Recognition of a Microbacterium single-stranded DNA-binding protein by a nanobody

The target, a single-stranded DNA-binding protein from an unclassified Microbacterium, had the sequence: MALRTSTGIRGFVVSDPLLTHTLQRARLYFRFGQERPGSPAAEREYDYGDMVLFGSAAESAYEHLRKGDRFTAEGRVRTDETGRSQFIAGSIGVNGQNHHIRVLHSPAAARDAASADPPSAPERLASSATRE

The starting nanobody had the sequence: QVQLQESGGGLEQPGGSLRLSCATSGVPEFVIRMGWYRQAPGKQRELVATFSFNGETVYADFVEGRFTISRDNAKNTVYLQMNGLRPEDTAVYYCHAVIFNGRTGGSDKYWGQGTQVTVSS

Predicted structure:
């Protein structure tokens, strides 16, 4: 039995994420960097690319990703008409290697699955985000 | 245009201390790395210390724990606390920065004008 796999990348956010809506579809765009391998840390070089997400993944990422964050994403590389490579991500997560992260299970997660529904009052009024 | 402004150099006795600072002027889009290099007369410029956006630091071997690089989290400013100064630390100290440039989509490198540190009895 073969495992299902997808393309993953790692990087860090170098521009403020921009959320736009086109024809009822959310789109998140930001620039990201990747460390070029083989260089000493003090002389490290970087490569840069474009990250794009759509739909509920875009809206969720916009709430959580900020300039300077490290991330892991899965998706596909796509070359645009000008020859620039973009990474079109189906999912993206903050790489919390140097941070403490807690997952909050809240109506926001249900909202991503039901964005067309009328908003329901969130009952998790005691949101318990813990900062390190 | 981003420029780097050093301050804090001067004359000190062996064993003394100095604190260098380097601030960016302008509004850089994203500072990837800042650091300090030094150049003594007749020598090549050499790394002293760097501080990257993710908190990673690098020190040259000759620092031997005497210097500490740090960053003001609210500003794009780095400091070099220099303790246990020795005559061989005498040099011009240069601030260096690597900054993402959204217009070109790459990194730009910047150097300050330098600040003199002199250690003598």
């Amino acid at each position: 039995m073969a495992l299902r796999t997808s393309t993953g990348i790692r990087g860090f956010v170098v521009s403020d994420p921009l959320l736009t809506h086109t024809l009822q579809r959310a789109r998140l765009y930001f620039r990201f960097g990747q460390e070029r391998p083989g260089s000493p840390a003090a002389e490290r070089e970087y490569d840069y690319g474009d990250m794009v997400l759509f739909g509920s993944a875009a809206e969720s990422a916009y709430e959580h990703l900020r300039k300077g964050d490290r991330f892991t994403a899965e998706g596909r590389v796509r070359t645009d008409e000008t020859g620039r490579s973009q990474f079109i991500a189906g999912s993206i997560g903050v790489n919390g290697q140097n941070h403490h992260i807690r997952v909050l299970h809240s109506p926001a997660a249900a909202r991503d699955a039901a964005s067309a529904d009328p908003p329901s009052a969130p009952e998790r009024l005691a949101s318990s985000a813990t900062r390190e | 245009q981003v420029q780097l402004q050093e301050s804090g150099g001067g004359l000190e006795q062996p064993g003394g201390s100095l604190r260098l600072s380097c601030a960016t002027s302008g509004v850089p889009e994203f500072v990837i790395r800042m650091g300090w290099y030094r150049q003594a007369p007749g020598k090549q410029r050499e790394l002293v210390a760097t501080f990257s956006f993710n908190g990673e630091t690098v020190y040259a071997d000759f620092v031997e724990g005497r210097f500490t690089i740090s960053r003001d989290n609210a500003k794009n400013t780095v400091y070099l606390q220099m303790n246990g100064l020795r005559p061989e630390d005498t040099a011009v100290y240069y601030c260096h920065a690597v900054i993402f440039n959204g217009r070109t989509g790459g990194s730009d490198k910047y150097w300050g004008q330098g600040t003199q540190v002199t250690v003598s009895s």

The site combined a strand surface bearing target Phe12, Arg31, Tyr46, Tyr48, Gly68 and Arg70 with loops carrying Val14, Lys67 and the stretch from Ala41 to Glu45. All three nanobody CDRs contacted it. Residues are numbered sequentially along each chain, not by an antibody convention.

Binding was never measured; every structure and effect described here was computed. Each mutant was made from, and compared with, the best design so far, called the baseline.

The affinity of the N54P mutant was estimated to be far lower than that of the baseline. Asn54, in CDR2, had only grazed target Arg70 and Asn98. Proline rested against Arg70, but binder Ser107 lost its hydrogen bond to target Tyr48, and binder Val58 left target Ala42. Proline restricts the backbone and lacks an amide hydrogen, so it may have distorted the loop.

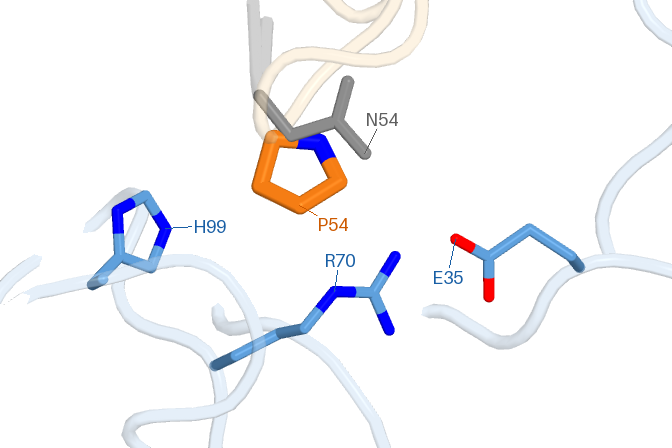
N54P near target Glu35, Arg70 and His99, with the old side chain gray, the new one orange and target residues blue. In every panel, a dashed line is a polar contact in that particular model; some don't hold up in repeat predictions, and the text doesn't count them.

With F30W, the nanobody ended up binding much worse in the prediction. Tryptophan touched the same target residues as this CDR1 phenylalanine: Phe12, Val14, Lys67 and Gly68. Nearby, however, binder Glu29 lost its backbone hydrogen bond to Lys67, and the salt bridge from binder Glu56 to target Arg44 broke. The larger ring probably fitted only by displacing other parts of the interface.

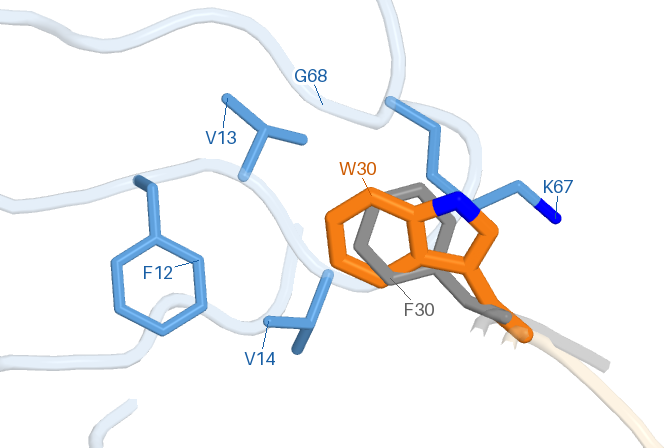
F30W beside target Phe12, Val14, Lys67 and Gly68, with the old binder laid onto the new pose.

The replacement R33S loosened the modelled grip on the target. Arg33, in CDR1, had hydrogen-bonded to the backbone of target Ala42 and Arg44, whereas serine made no lasting contact. Binder Tyr37 picked up a bond to Ala42, but the Glu56 salt bridge was lost. Arginine's reach and hydrogen-bond donors apparently suited this target loop.

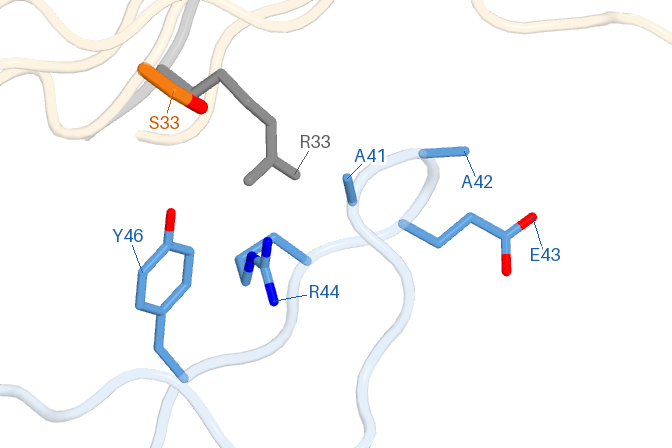
R33S beside the target stretch from Ala41 to Arg44, and Tyr46.

The F53L mutant brought neither gain nor loss in predicted binding. Phe53, in CDR2, had lain against target Phe12 and Gly68. The nanobody settled into a different pose, with leucine meeting target Phe12, Val14, Tyr46 and Tyr48 while binder Phe30 left Phe12 and Lys67. One hydrophobic arrangement seemed to have been traded for a comparable one.

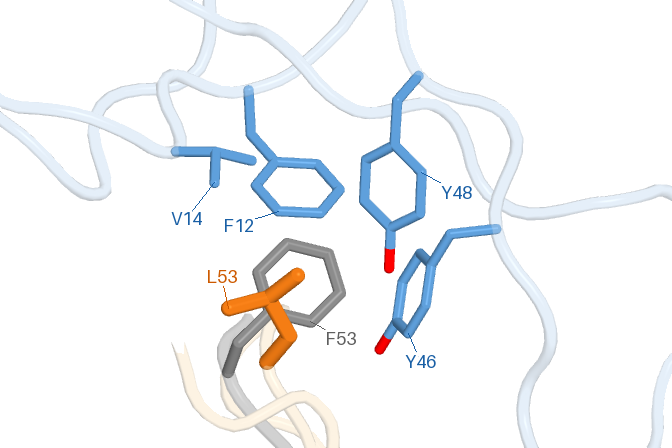
F53L among target Phe12, Val14, Tyr46 and Tyr48, with the old binder laid onto the new pose.

The N54E mutant was predicted to be about as good a binder as the baseline. Glutamate turned asparagine's marginal contact with target Arg70 into a salt bridge, but it also approached the like charge of target Glu35. Attraction and repulsion may have cancelled.

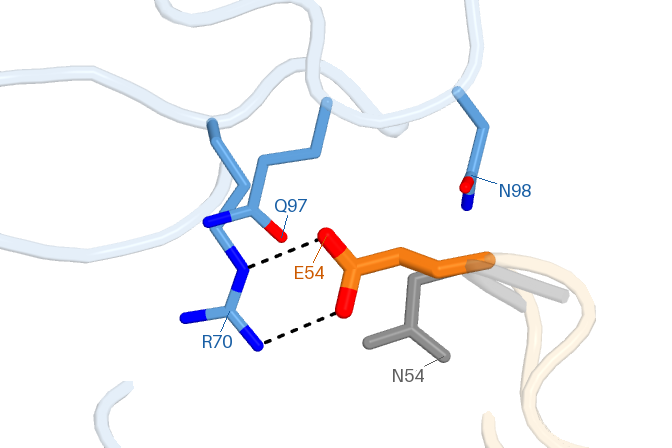
N54E near target Arg70, Gln97 and Asn98.

Following E29D, the nanobody was expected to bind about as strongly as before. Both acids at this CDR1 position kept the backbone hydrogen bond with target Lys67. An interaction made through the main chain would be largely indifferent to a side chain one carbon shorter.

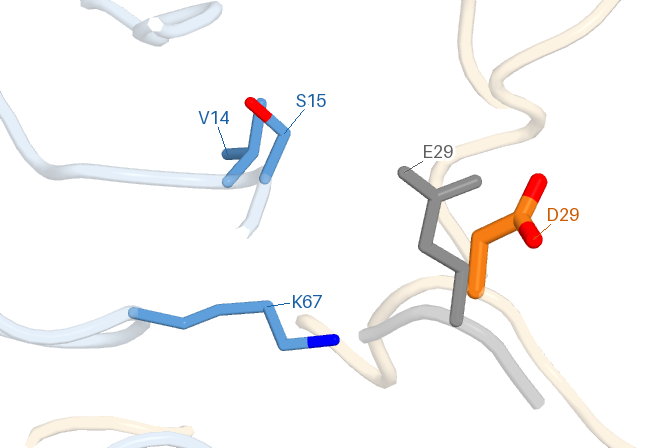
E29D near target Val14, Ser15 and Lys67.

For S107M, the estimated affinity fell far below that of the baseline. Ser107, in CDR3, had hydrogen-bonded to target Tyr48. Methionine made packing contacts with target Tyr46 and Tyr48 instead, and binder Ile32 lost touch with Tyr48. The added nonpolar surface apparently could not make up for the small hydroxyl-bearing side chain.

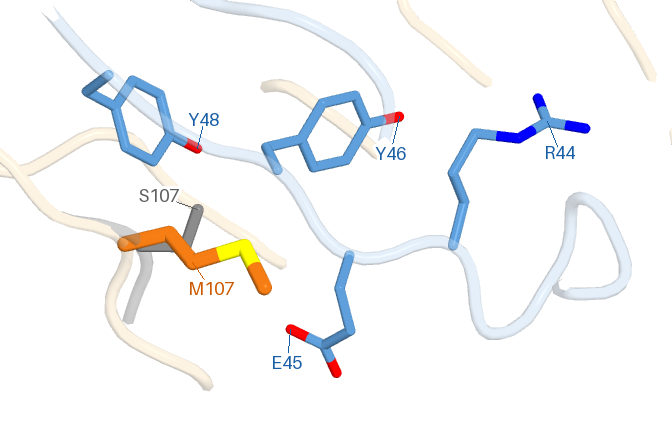
S107M beside target Arg44, Glu45, Tyr46 and Tyr48.

As for N54R, the modelled nanobody ended up binding much worse. Where asparagine had made only a glancing contact, arginine pressed against target Arg70, and the pose shifted. Repulsion between the positive charges was the likely cause, consistent with the tolerance of glutamate here.

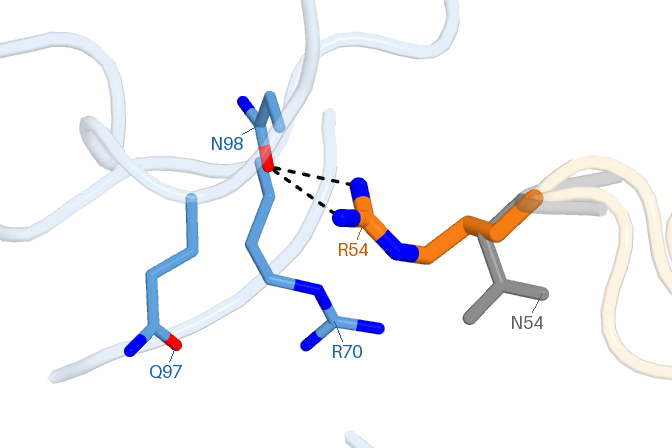
N54R near target Arg70, Gln97 and Asn98.

Altering the nanobody by S107V greatly loosened its predicted grip. Valine touched target Tyr48 but could not supply serine's hydrogen bond, and binder Lys109 lost its salt bridge with target Glu45. Since valine is much shorter than methionine, the shared penalty pointed to the missing hydroxyl, although crowding could also have contributed.

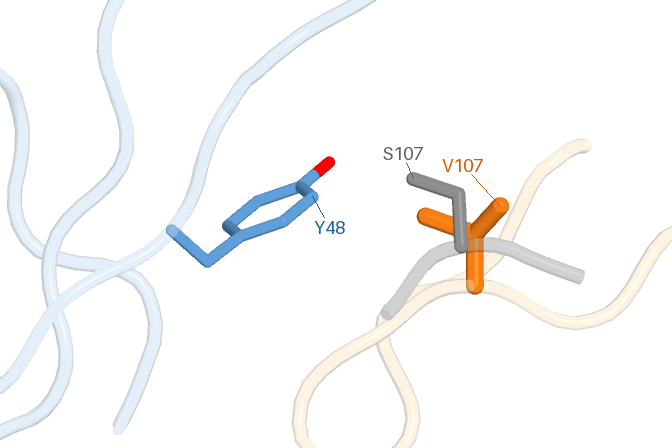
S107V beside target Tyr48.

The T50F mutant offered no computed gain or loss in binding. Thr50, in CDR2, had rested against target Ala42, and phenylalanine met Ala41 instead. Binder Arg33 exchanged its backbone partner Arg44 for Ala41, binder Tyr37 bonded to Ala42, and the Glu56 salt bridge disappeared. The target loop seemed able to accommodate the ring by changing partners.

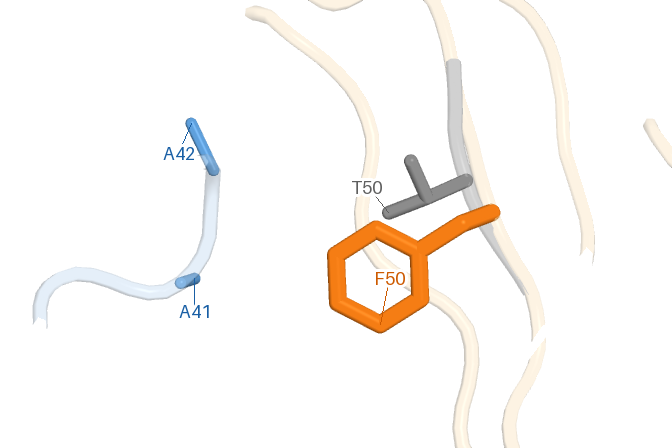
T50F beside target Ala41 and Ala42.

In the model, N54G was about as good a binder as the baseline. Glycine gave up the faint contacts with target Arg70 and Asn98 and made no steady ones of its own. The asparagine side chain therefore appeared to contribute little, and the penalties for proline and arginine probably came from what they introduced.

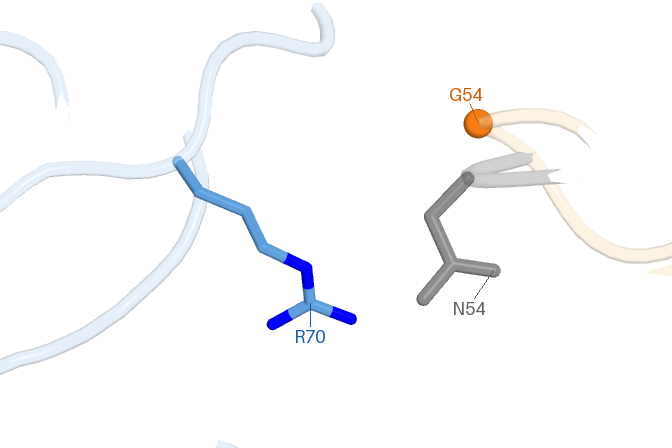
N54G near target Arg70.

Following F100L, predicted binding was much weaker. Phe100, in CDR3, had contacted target Val14, Arg31 and Tyr48, and leucine no longer reached Arg31. The hydrogen bonds from the binder's Gly105 backbone to Arg31, Ser107 to Tyr48 and Glu29 backbone to Lys67 also disappeared. An aromatic face can lie against arginine's flat guanidinium group, and this ring may also have held CDR3 in position.

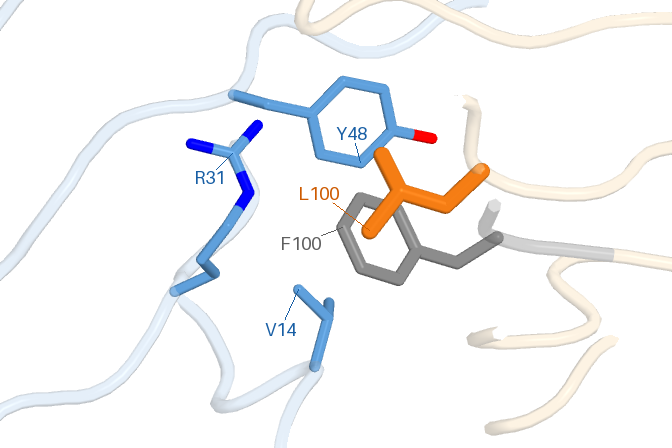
F100L among target Val14, Arg31 and Tyr48.

The affinity of I32L was estimated to be higher than that of the baseline, and this mutant became the new baseline. Ile32, in CDR1, had touched target Tyr46 and Tyr48, whereas leucine lay against Phe12 and Tyr46. Binder Arg33 gained contact with target Glu43 and Arg44, although framework Leu47 left target Ala42. The two side chains are isomers, so moving the branch outward presumably improved the fit among the aromatic rings.

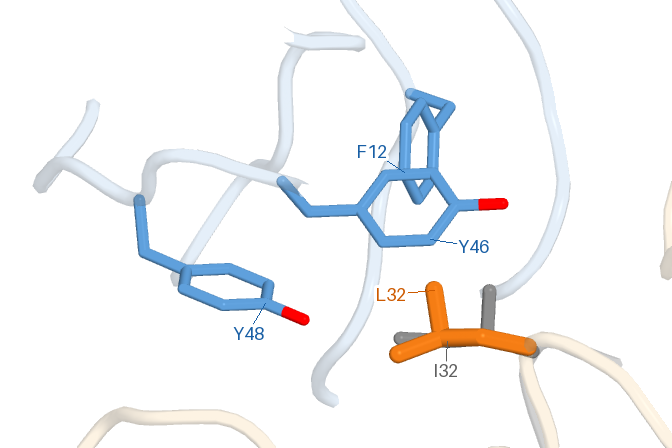
I32L among target Phe12, Tyr46 and Tyr48.

With F53R added to the Leu32 baseline, the nanobody ended up a much poorer predicted binder. Arginine hydrogen-bonded to the backbone of target Gly68 but gave up phenylalanine's contact with target Phe12, and binder Glu29 lost its bond to Lys67. Both phenylalanine and leucine had covered Phe12, suggesting that this position needed a hydrophobic group.

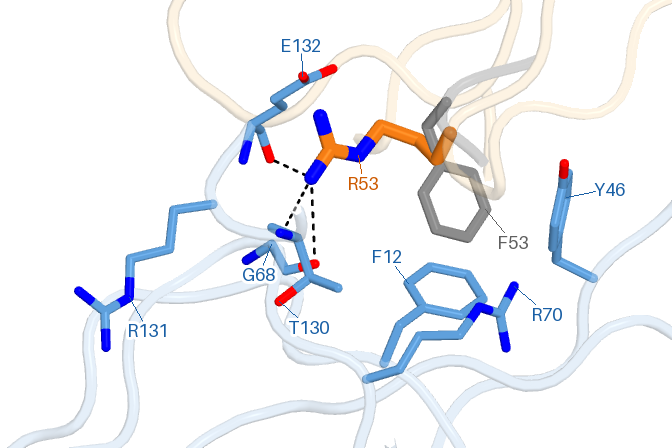
F53R near target Phe12, Tyr46, Gly68 and Arg70.

The replacement S107L sharply loosened the computed grip. Leucine lost serine's hydrogen bond and only brushed target Tyr46 and Tyr48, while the backbone of binder Gly105 let go of target Arg31. Like methionine and valine, it suggested that nonpolar bulk was a poor substitute for a small polar group here.

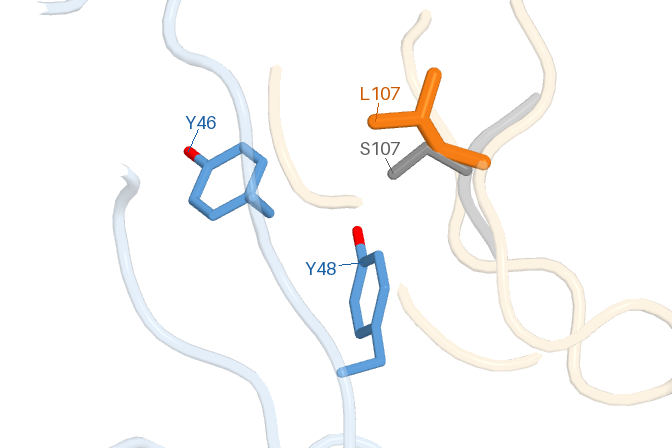
S107L near target Tyr46 and Tyr48.

The F53W mutant was predicted to bind better and was kept, so the baseline now carried both Leu32 and Trp53. In the preceding baseline, Phe53 had rested only on target Phe12. Tryptophan retained that contact and extended to target Tyr46, Gly68 and Arg70, while binder Thr50 and Glu56 gained contact with target Ala42 and Ala41, respectively. The broad indole ring probably covered surface that smaller hydrophobic side chains could not span.

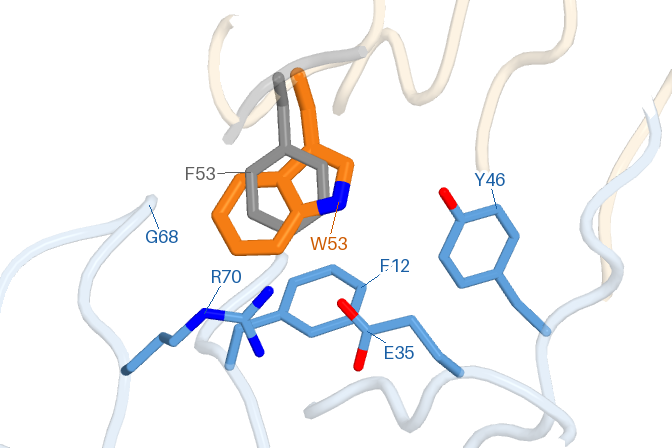
F53W among target Phe12, Glu35, Tyr46, Gly68 and Arg70.

The L32F mutant was predicted to be a worse binder than this baseline. Phenylalanine kept leucine's contacts with target Phe12 and Tyr46 and added Val14 and Tyr48. However, binder Trp53 lost Tyr46, and binder Phe30 lost target Gly68. The ring seemed to gain its contacts by crowding neighbors that shared the same patch.

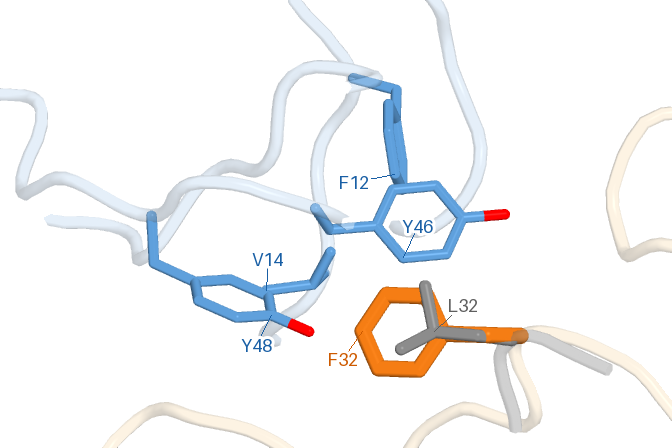
L32F among target Phe12, Val14, Tyr46 and Tyr48.

Following T50N, the nanobody was expected to bind about as strongly as before. Asparagine replaced threonine's packing against target Ala42 with a hydrogen bond to its backbone, while binder Arg33 lost its own bond and packing there. As with phenylalanine at this position, contacts appeared to be redistributed without net benefit.

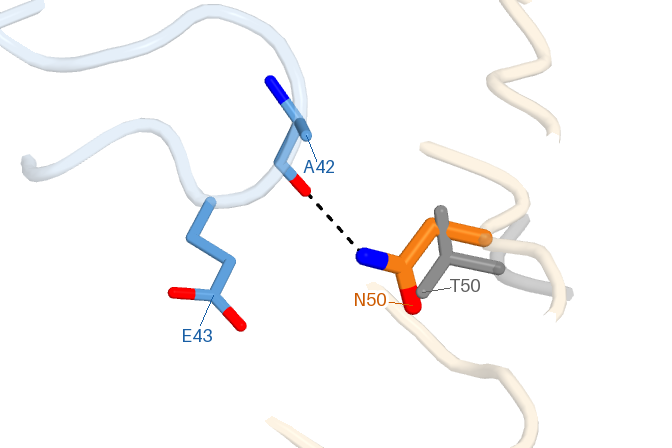
T50N beside target Ala42 and Glu43.

The best design overall carried I32L and F53W. It was predicted to bind better than the starting nanobody, with a confidently modelled interface, and had the sequence: QVQLQESGGGLEQPGGSLRLSCATSGVPEFVLRMGWYRQAPGKQRELVATFSWNGETVYADFVEGRFTISRDNAKNTVYLQMNGLRPEDTAVYYCHAVIFNGRTGGSDKYWGQGTQVTVSS

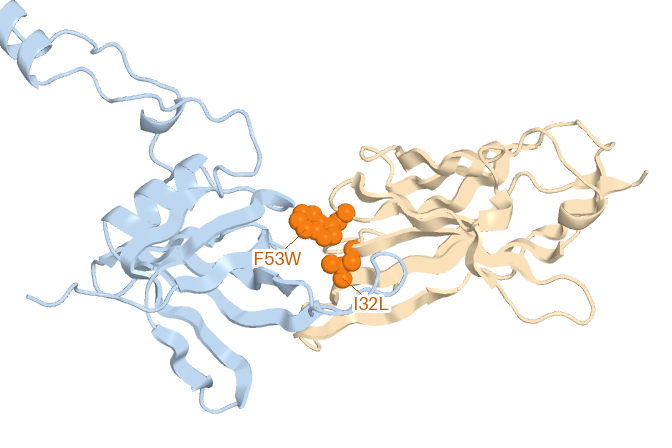
The final complex, with the target pale blue, the nanobody pale orange and the side chains at positions 32 and 53 as orange spheres.

The predictions favored a closely fitted hydrophobic cover over target Phe12, Val14, Tyr46 and Tyr48, with size chosen position by position. On the binder, this meant phenylalanine rather than tryptophan at 30, leucine rather than isoleucine or phenylalanine at 32, tryptophan at 53, and phenylalanine rather than leucine at 100. Around that core, they favored Arg33 reaching the backbone of the target's Ala42 and Arg44, and the small, polar Ser107 bonding to Tyr48.

Binder position 50 tolerated varied chemistry, 29 accepted either acid, and 54 accepted asparagine, glutamate or glycine. The predictions argued against proline at 54, arginine at 53 or 54 near target Arg70, nonpolar side chains at 107, and added bulk that won contacts at its neighbors' expense.